This site on a Nocardia Clp protease N-terminal domain-containing protein poses a mixed chemical problem. A greasy stretch of leucines and alanines lies beside charged side chains and loops with exposed backbone, so a binder has to cover nonpolar surface without leaving buried polar groups unpaired.

Target sequence: MWDRIAKSTRLGAVLDAALREAAQQGAGRVGTDHLLLGLLNEPGSVPARALAVTTGQARTALDLLDHTALAALGLDLDLHAIPAPSLRPGRMPLSRNGVTSNAWTALRRAVDATGIKTRHQAPNHLLRALLSLQPPDPANQLLTQLGIDPATTLERLTELENRYPSGQLPADAGT

The starting design, a 68-residue minibinder with three helices: LNPLRDIVRKQIEEYIAELEKELAETGLGAIKRRAEIEQTLAGLRTLKQKIEDATPALLRRKVEARQN

Predicted starting complex, target first:
Amino acid sequence: MWDRIAKSTRLGAVLDAALREAAQQGAGRVGTDHLLLGLLNEPGSVPARALAVTTGQARTALDLLDHTALAALGLDLDLHAIPAPSLRPGRMPLSRNGVTSNAWTALRRAVDATGIKTRHQAPNHLLRALLSLQPPDPANQLLTQLGIDPATTLERLTELENRYPSGQLPADAGT
Amino acid sequence: LNPLRDIVRKQIEEYIAELEKELAETGLGAIKRRAEIEQTLAGLRTLKQKIEDATPALLRRKVEARQN
Repeated sequence: MWDRIAKSTRLGAVLDAALREAAQQGAGRVGTDHLLLGLLNEPGSVPARALAVTTGQARTALDLLDHTALAALGLDLDLHAIPAPSLRPGRMPLSRNGVTSNAWTALRRAVDATGIKTRHQAPNHLLRALLSLQPPDPANQLLTQLGIDPATTLERLTELENRYPSGQLPADAGT
Repeated sequence: LNPLRDIVRKQIEEYIAELEKELAETGLGAIKRRAEIEQTLAGLRTLKQKIEDATPALLRRKVEARQN
């Protein structure tokens, strides 16, 4: 699987973007939420248009989710009394330890649904896999925070996929 | 073996247990309160998953940001 992903220009680009998002946030592994952000990295792509939000909106929603959950706990810790962690770089996404279990499954489903002749549609299949995830999965919670309904988005994804088989909308297409 | 992760996990698990008990004690007709509890539980369960995958430095930064 990793060899096909590493050689894919479109799914590989999504993974590279997801890795950058995870690294910026200091995450130890690429999660399903980071895969969603990776899909948004190409705003003219079918998955990005189906989601209909910007990368900036998704980052803000992700931060708000963490902030809200931590606020509910009401933590009051003396962080000076807790040993400071050593910094470790994240692993490359070419290993199973570099992605979460649900991210691995979503990537595998995308690869398995993609034929040689349809390689440009692999990101559409990744979005389809991510849309099927349920609470408490991080991608599902991110979609909920963004006000994105999975069923409606799946219908829009299928429509855009049929209308734009290249996986990209023309820059001047408008609606 | 991350002491901060262990503390945060314990706090999440304790609050989830408190909310599950409150939900069980809340009458079925209290629709708004039950929905509020269920929404908070969903967020805490997601956070519980995410802290297991967070680097220790990320977890520390998020806790620091929340406490400020």

All structures and outcomes here are computed predictions, and real binding may differ. Each mutant is built on and compared with the baseline, meaning the best design so far. Mutations are always in the binder.

## Mutant 1: A42S

A42, on helix 2, only grazes target P136 and Q141. With serine there, predicted affinity is essentially unchanged, and the starting design remains the baseline. The new hydroxyl hydrogen bonds to target Q141, but at the rim of an interface such a bond may simply replace one made with water.

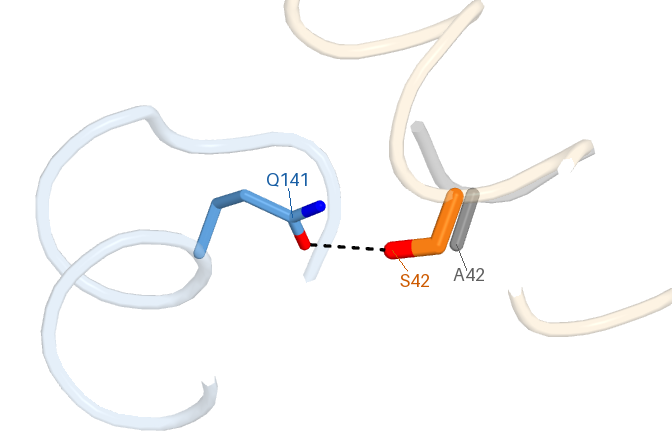
A42S beside target Q141, with the old side chain in gray, the new one in orange and the target in blue. These views use one predicted model apiece and draw its polar contacts as dashes; the description keeps to bonds found in a majority of the models.

## Mutant 2: K50N and L58Y

K50, on helix 2, forms salt bridges with target D33 and D66 and rests against P138. L58, on helix 3, covers target Q25 and G26. The pair is far inferior by the score and is dropped. No reliable bound arrangement emerges, so there are no new contacts to inspect. Lost charge pairing and crowding by the tyrosine are both plausible causes.

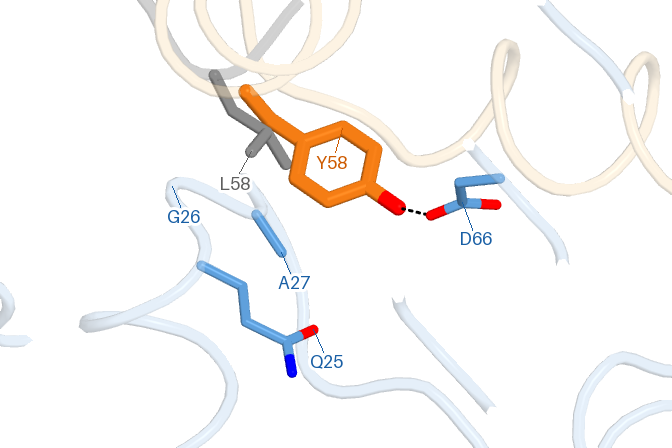
L58Y with target Q25, G26, A27 and D66.

## Mutant 3: R60T and Q67N

Both of these helix 3 residues hydrogen bond to the target's backbone: R60 at L79 and I82, and Q67 at D76 and L77. Q67 also lies against target L75. Predicted affinity is much lower, and the baseline stands. The complex is too uncertain to interpret, though the shorter replacements may fail to reach that loop.

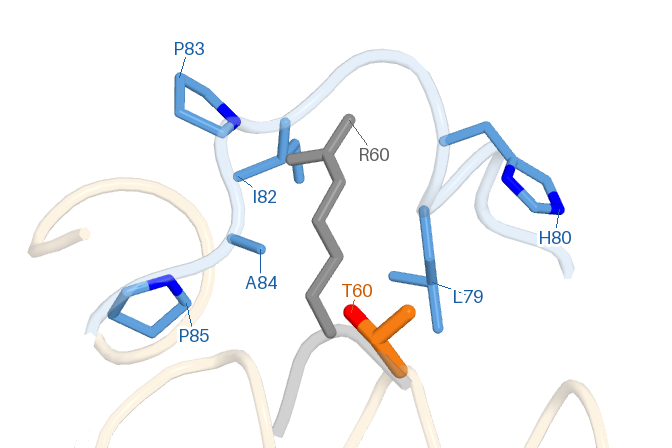
R60T beside the target loop that includes L79, I82 and P85.

## Mutant 4: Q11F and R61N

Q11, on helix 1, leans on target L75, while R61, on helix 3, has no consistent partner. This mutant underperforms in silico and is set aside. Phenylalanine beside a leucine sounds reasonable, but the binder cannot be placed with confidence, and the contacts leave the loss unexplained.

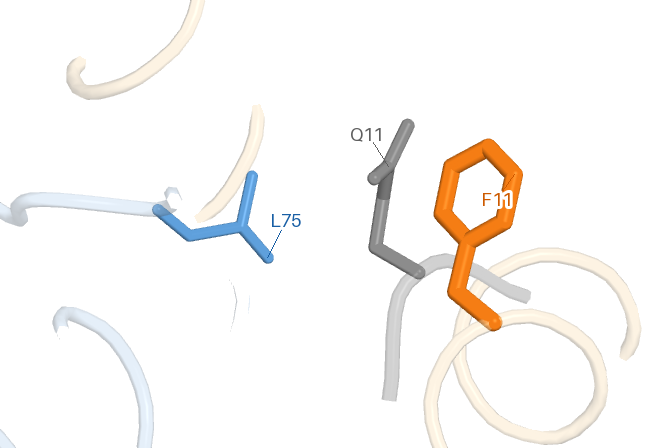
Q11F next to target L75.

## Mutant 5: K50A and R66V

Binder K50 pairs with target D33 and D66, and binder R66, on helix 3, lies across target H67, L70 and A71. The double mutant is expected to be a weaker binder, so it is not kept. Its binding geometry is unresolved. Removing positive charge near an acidic patch could be costly, but this comparison alone cannot separate the mutations.

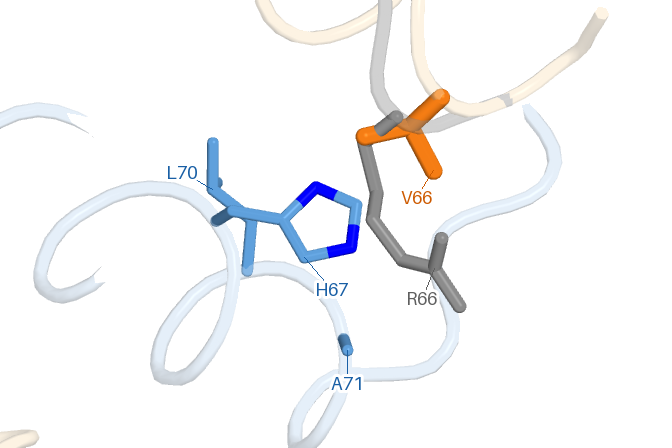
R66V overlaid on the baseline pose, with target H67, L70 and A71.

## Mutant 6: K50Y

Here the lysine that meets target D33, D66 and P138 changes alone. Predicted affinity is far lower, and K50 stays. Although no dependable complex is available, the loss belongs to this one mutation. A bulky, neutral ring probably fits poorly where a slender, flexible cation reaches between carboxylates.

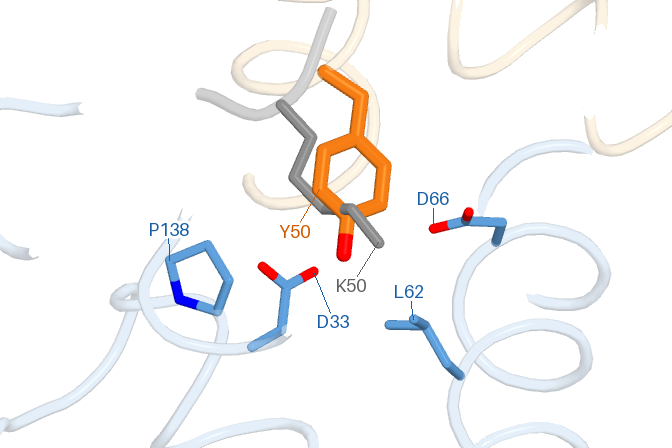
K50Y overlaid on the baseline pose, with target D33, L62, D66 and P138.

## Mutant 7: D53N and P56G

D53, at the end of helix 2, makes a salt bridge with target R29 and a backbone-to-backbone hydrogen bond with G28. P56, at the start of helix 3, touches target P85. The mutant underperforms badly in silico and is discarded. Its placement is uncertain. Asparagine gives up the charge, and glycine may loosen the turn between the helices; either could contribute.

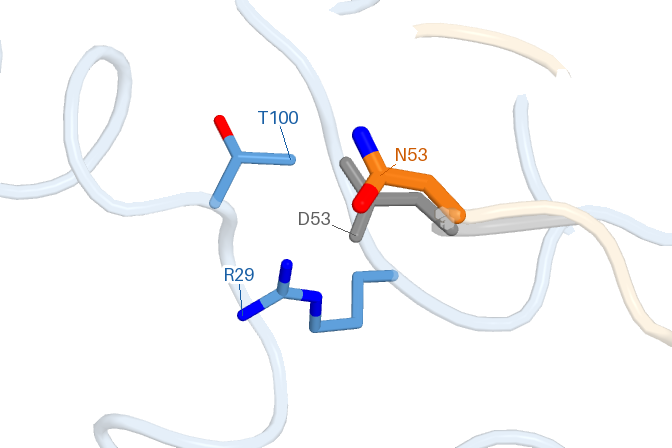
D53N overlaid on the baseline pose, with target R29 and T100.

## Mutant 8: K50H and A54H

K50 again starts from its salt bridges with target D33 and D66, while A54, in the loop after helix 2, just brushes target G28. By the score, this combination is far inferior, and neither histidine is retained. There is no trustworthy structure to read. Histidine is stiffer than lysine and mostly neutral, so it may suit the acids poorly, but position 54 could share the blame.

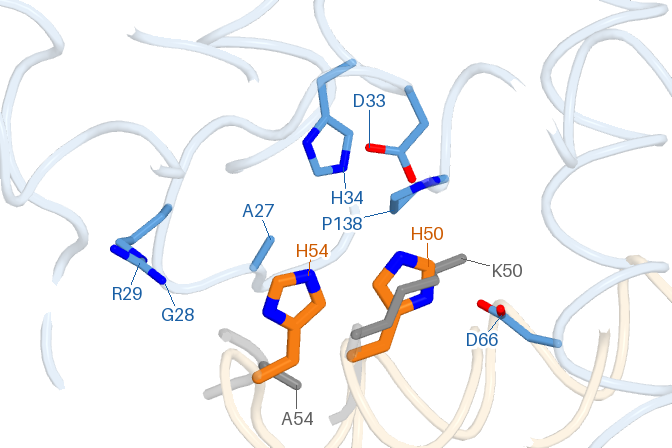
K50H and A54H among target residues including G28, R29, D33 and D66.

## Mutant 9: D53I

This single mutation removes the aspartate that pairs with target R29. The mutant performs on a par with the baseline in silico and is not adopted. I53 keeps the main-chain bond to target G28 and lies against R29, so nonpolar contact may compensate for the salt bridge. Farther away, binder R66 gains a backbone hydrogen bond and packing at target L75, while binder Q67 loses part of its hold on that loop.

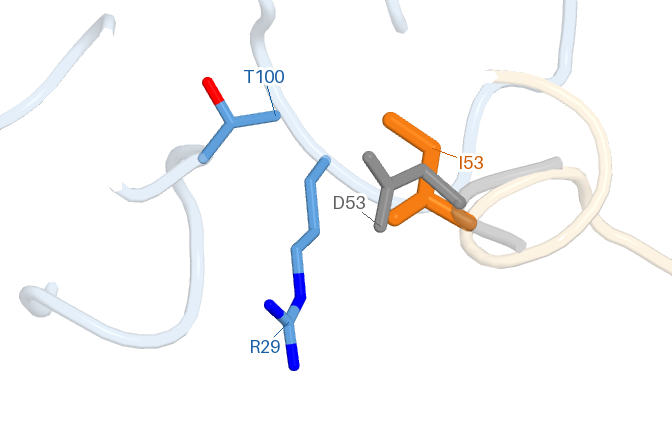
D53I with target R29 and T100.

## Mutant 10: L47Y and D53P

L47, on helix 2, sits against target A69 and L70, and D53 engages target G28 and R29. A much weaker binder is expected, so the baseline is unchanged. With no credible docking, the reasons are guesses: tyrosine may overfill the leucine's space, and proline, which lacks an amide hydrogen, may disturb the backbone pairing with target G28.

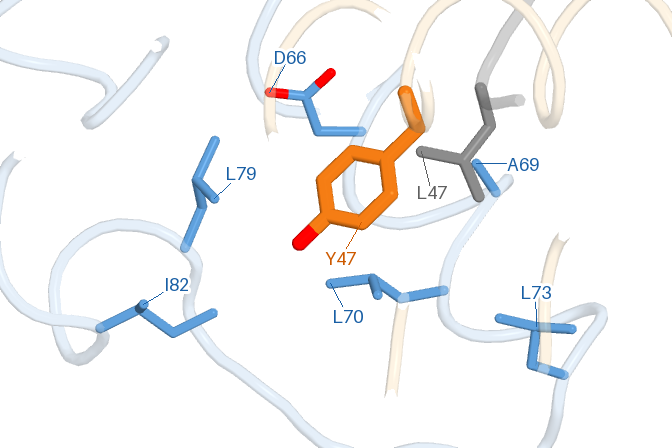
L47Y among target residues including A69, L70 and L73.

## Mutant 11: R66V

The arginine lying over target H67, L70 and A71 now changes with binder K50 intact. Predicted affinity is much higher, and this mutant becomes the baseline.

V66 touches the same target residues. Elsewhere, binder P3 picks up target P83, and binder R60 stops packing against target L79. A compact hydrophobic side chain probably covers this largely nonpolar patch without the cost of desolvating and immobilizing an arginine. The result also points to K50A as the liability in mutant 5, where it masks a favorable mutation.

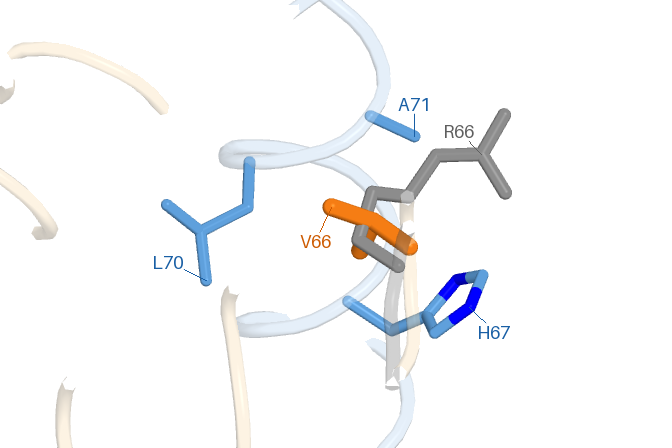
R66V with target H67, L70 and A71.

## Mutant 12: I7M and Q67A

I7, on helix 1, contacts target L77 and I82. Q67 runs along target L75, D76 and L77, hydrogen bonding to the loop's backbone. The mutant is inferior by the score and is not carried forward. M7 keeps the same partners, whereas A67 only skims target L79. Binder P3 and L4 also lose touch with target P83 and L79, respectively. Losing the glutamine's bonds seems the likelier cause, though it is not isolated.

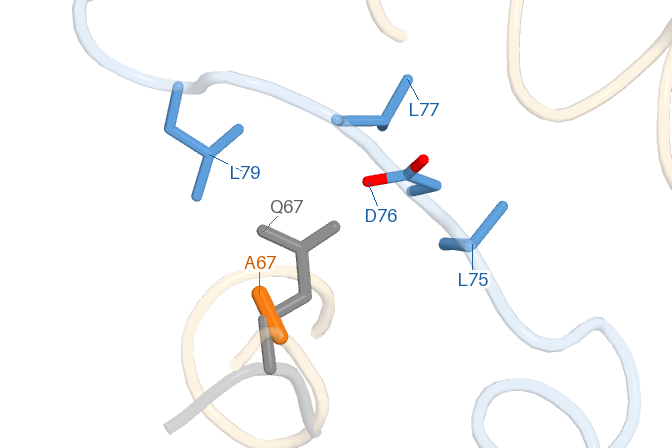
Q67A with target L75, D76, L77 and L79.

## Mutant 13: V8L and A42L

V8, on helix 1, has only glancing contact with target L70, L73 and L75, as does A42 with target P136 and Q141. Enlarging both leaves predicted affinity about level, and the baseline holds. L8 now reaches target L75, and L42 meets target P135, P136 and Q141. Extra contact evidently need not bring a predicted gain.

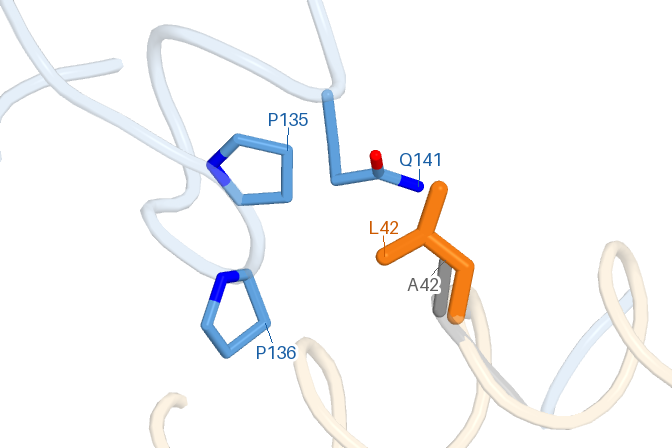
A42L with target P135, P136 and Q141.

## Mutant 14: Y15W and K50L

Y15, on helix 1, covers target A72 and L73, and K50 bridges target D33 and D66. This pair underperforms by a wide margin in silico and is rejected. No well-defined complex results. Leucine may shield the acids from water while offering no polar partner, and tryptophan may be too large for its spot.

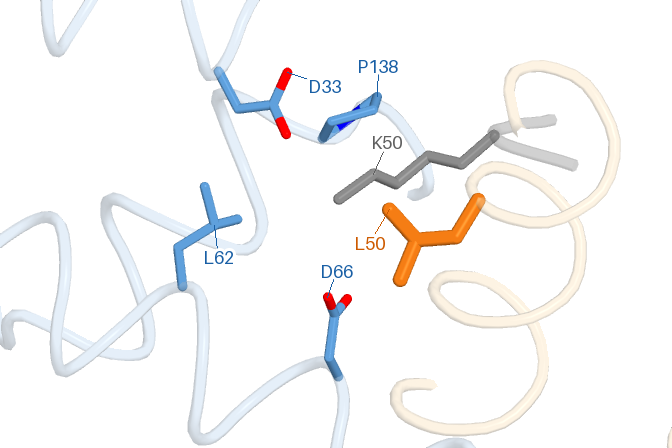
K50L with target D33, L62, D66 and P138.

## Mutant 15: L44F and D53K

L44, on helix 2, touches target L73, and D53 is paired with target R29. The result is expected to be a far weaker binder, and both mutations are dropped.

F44 contacts target A72 and L73. K53 keeps the backbone bond to target G28 but puts a positive charge beside R29. Binder P3, I7 and Y15 lose contact with target P83, I82 and A72, respectively, while binder R60 regains target L79. Since isoleucine is tolerated at 53, repulsion is a better explanation than the missing salt bridge, though phenylalanine may also displace helix 1.

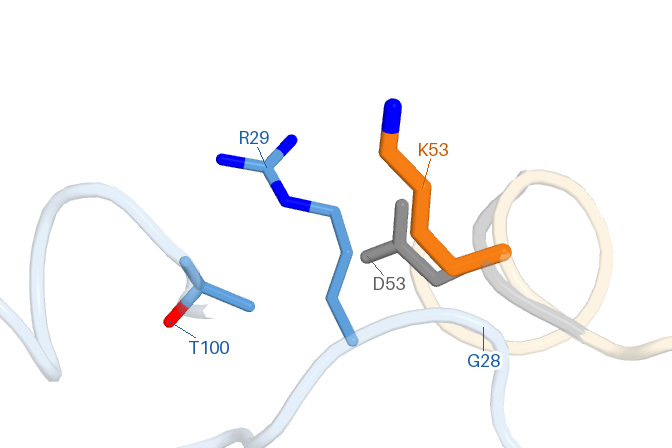
D53K with target G28, R29 and T100.

## Mutant 16: N2D and A54W

Both loop residues hardly engage the target: N2 is near its P85, and A54 near its G28. The mutant outperforms the baseline in silico and replaces it, adding both mutations to R66V.

D2 settles against target P85, and W54 reaches target D66 and L70. Binder R60 gains target A84, while binder P3 releases target P83. The broad indole plausibly fills unused space against the target helix, but neither mutation is tested alone, so the credit stays with the pair.

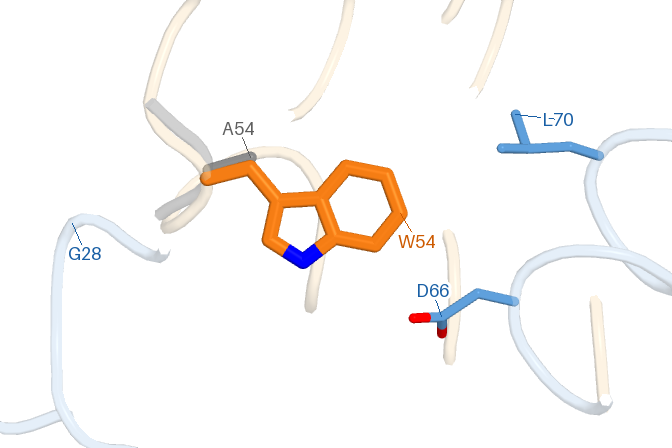
A54W with target G28, D66 and L70.

## Mutant 17: K50T

In this baseline, K50 still pairs with target D33 and D66 and touches P138. Predicted affinity is about the same with threonine, so the lysine remains. T50 keeps the contact with target P138 and loses the salt bridges, which are therefore dispensable in this background. A small polar residue may avoid the problems of bulky or nonpolar ones, or W54, now against target D66, may make position 50 more forgiving. These mutants cannot distinguish the two.

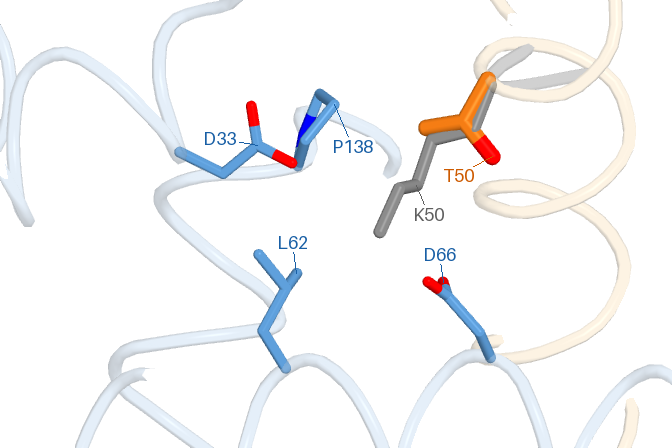
K50T with target D33, L62, D66 and P138.

## What the predictions favor

The best design overall is mutant 16, which carries N2D, A54W and R66V and is far superior to the start by the score.

Its sequence: LDPLRDIVRKQIEEYIAELEKELAETGLGAIKRRAEIEQTLAGLRTLKQKIEDWTPALLRRKVEAVQN

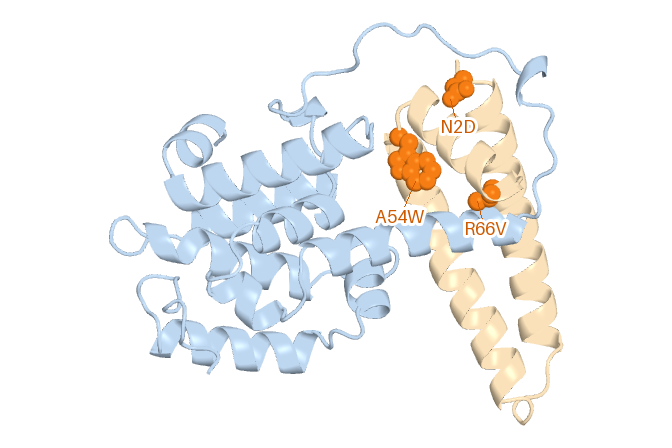
The final complex, with the target in pale blue, the binder in pale orange and side chains that differ from the start as orange spheres.

The predictions favor hydrophobic coverage of the target's leucine-rich surface from A69 to I82, supplied by binder L4, I7, I12, Y15, L44, L47 and V63. The clearest preference is for compact valine over arginine at binder position 66. A large aromatic at 54 is favored together with aspartate at 2, whereas extra bulk at 8 and 42 makes little difference.

Around that core, the predictions favor keeping long polar side chains at binder 60 and 67 to reach the target's backbone, although these are only changed in double mutants. Position 50 is safest as lysine, with threonine tolerated in the final background. Position 53 accepts aspartate or isoleucine, both of which preserve the backbone bond to target G28.

The substitutions to avoid are tyrosine at 50 and probably alanine there too. On the less direct evidence of paired mutations, the predictions also disfavor asparagine, histidine or leucine at 50, a positive charge facing target R29, proline at 53, glycine at 56, and aromatics in place of the binder's leucines at 44, 47 and 58.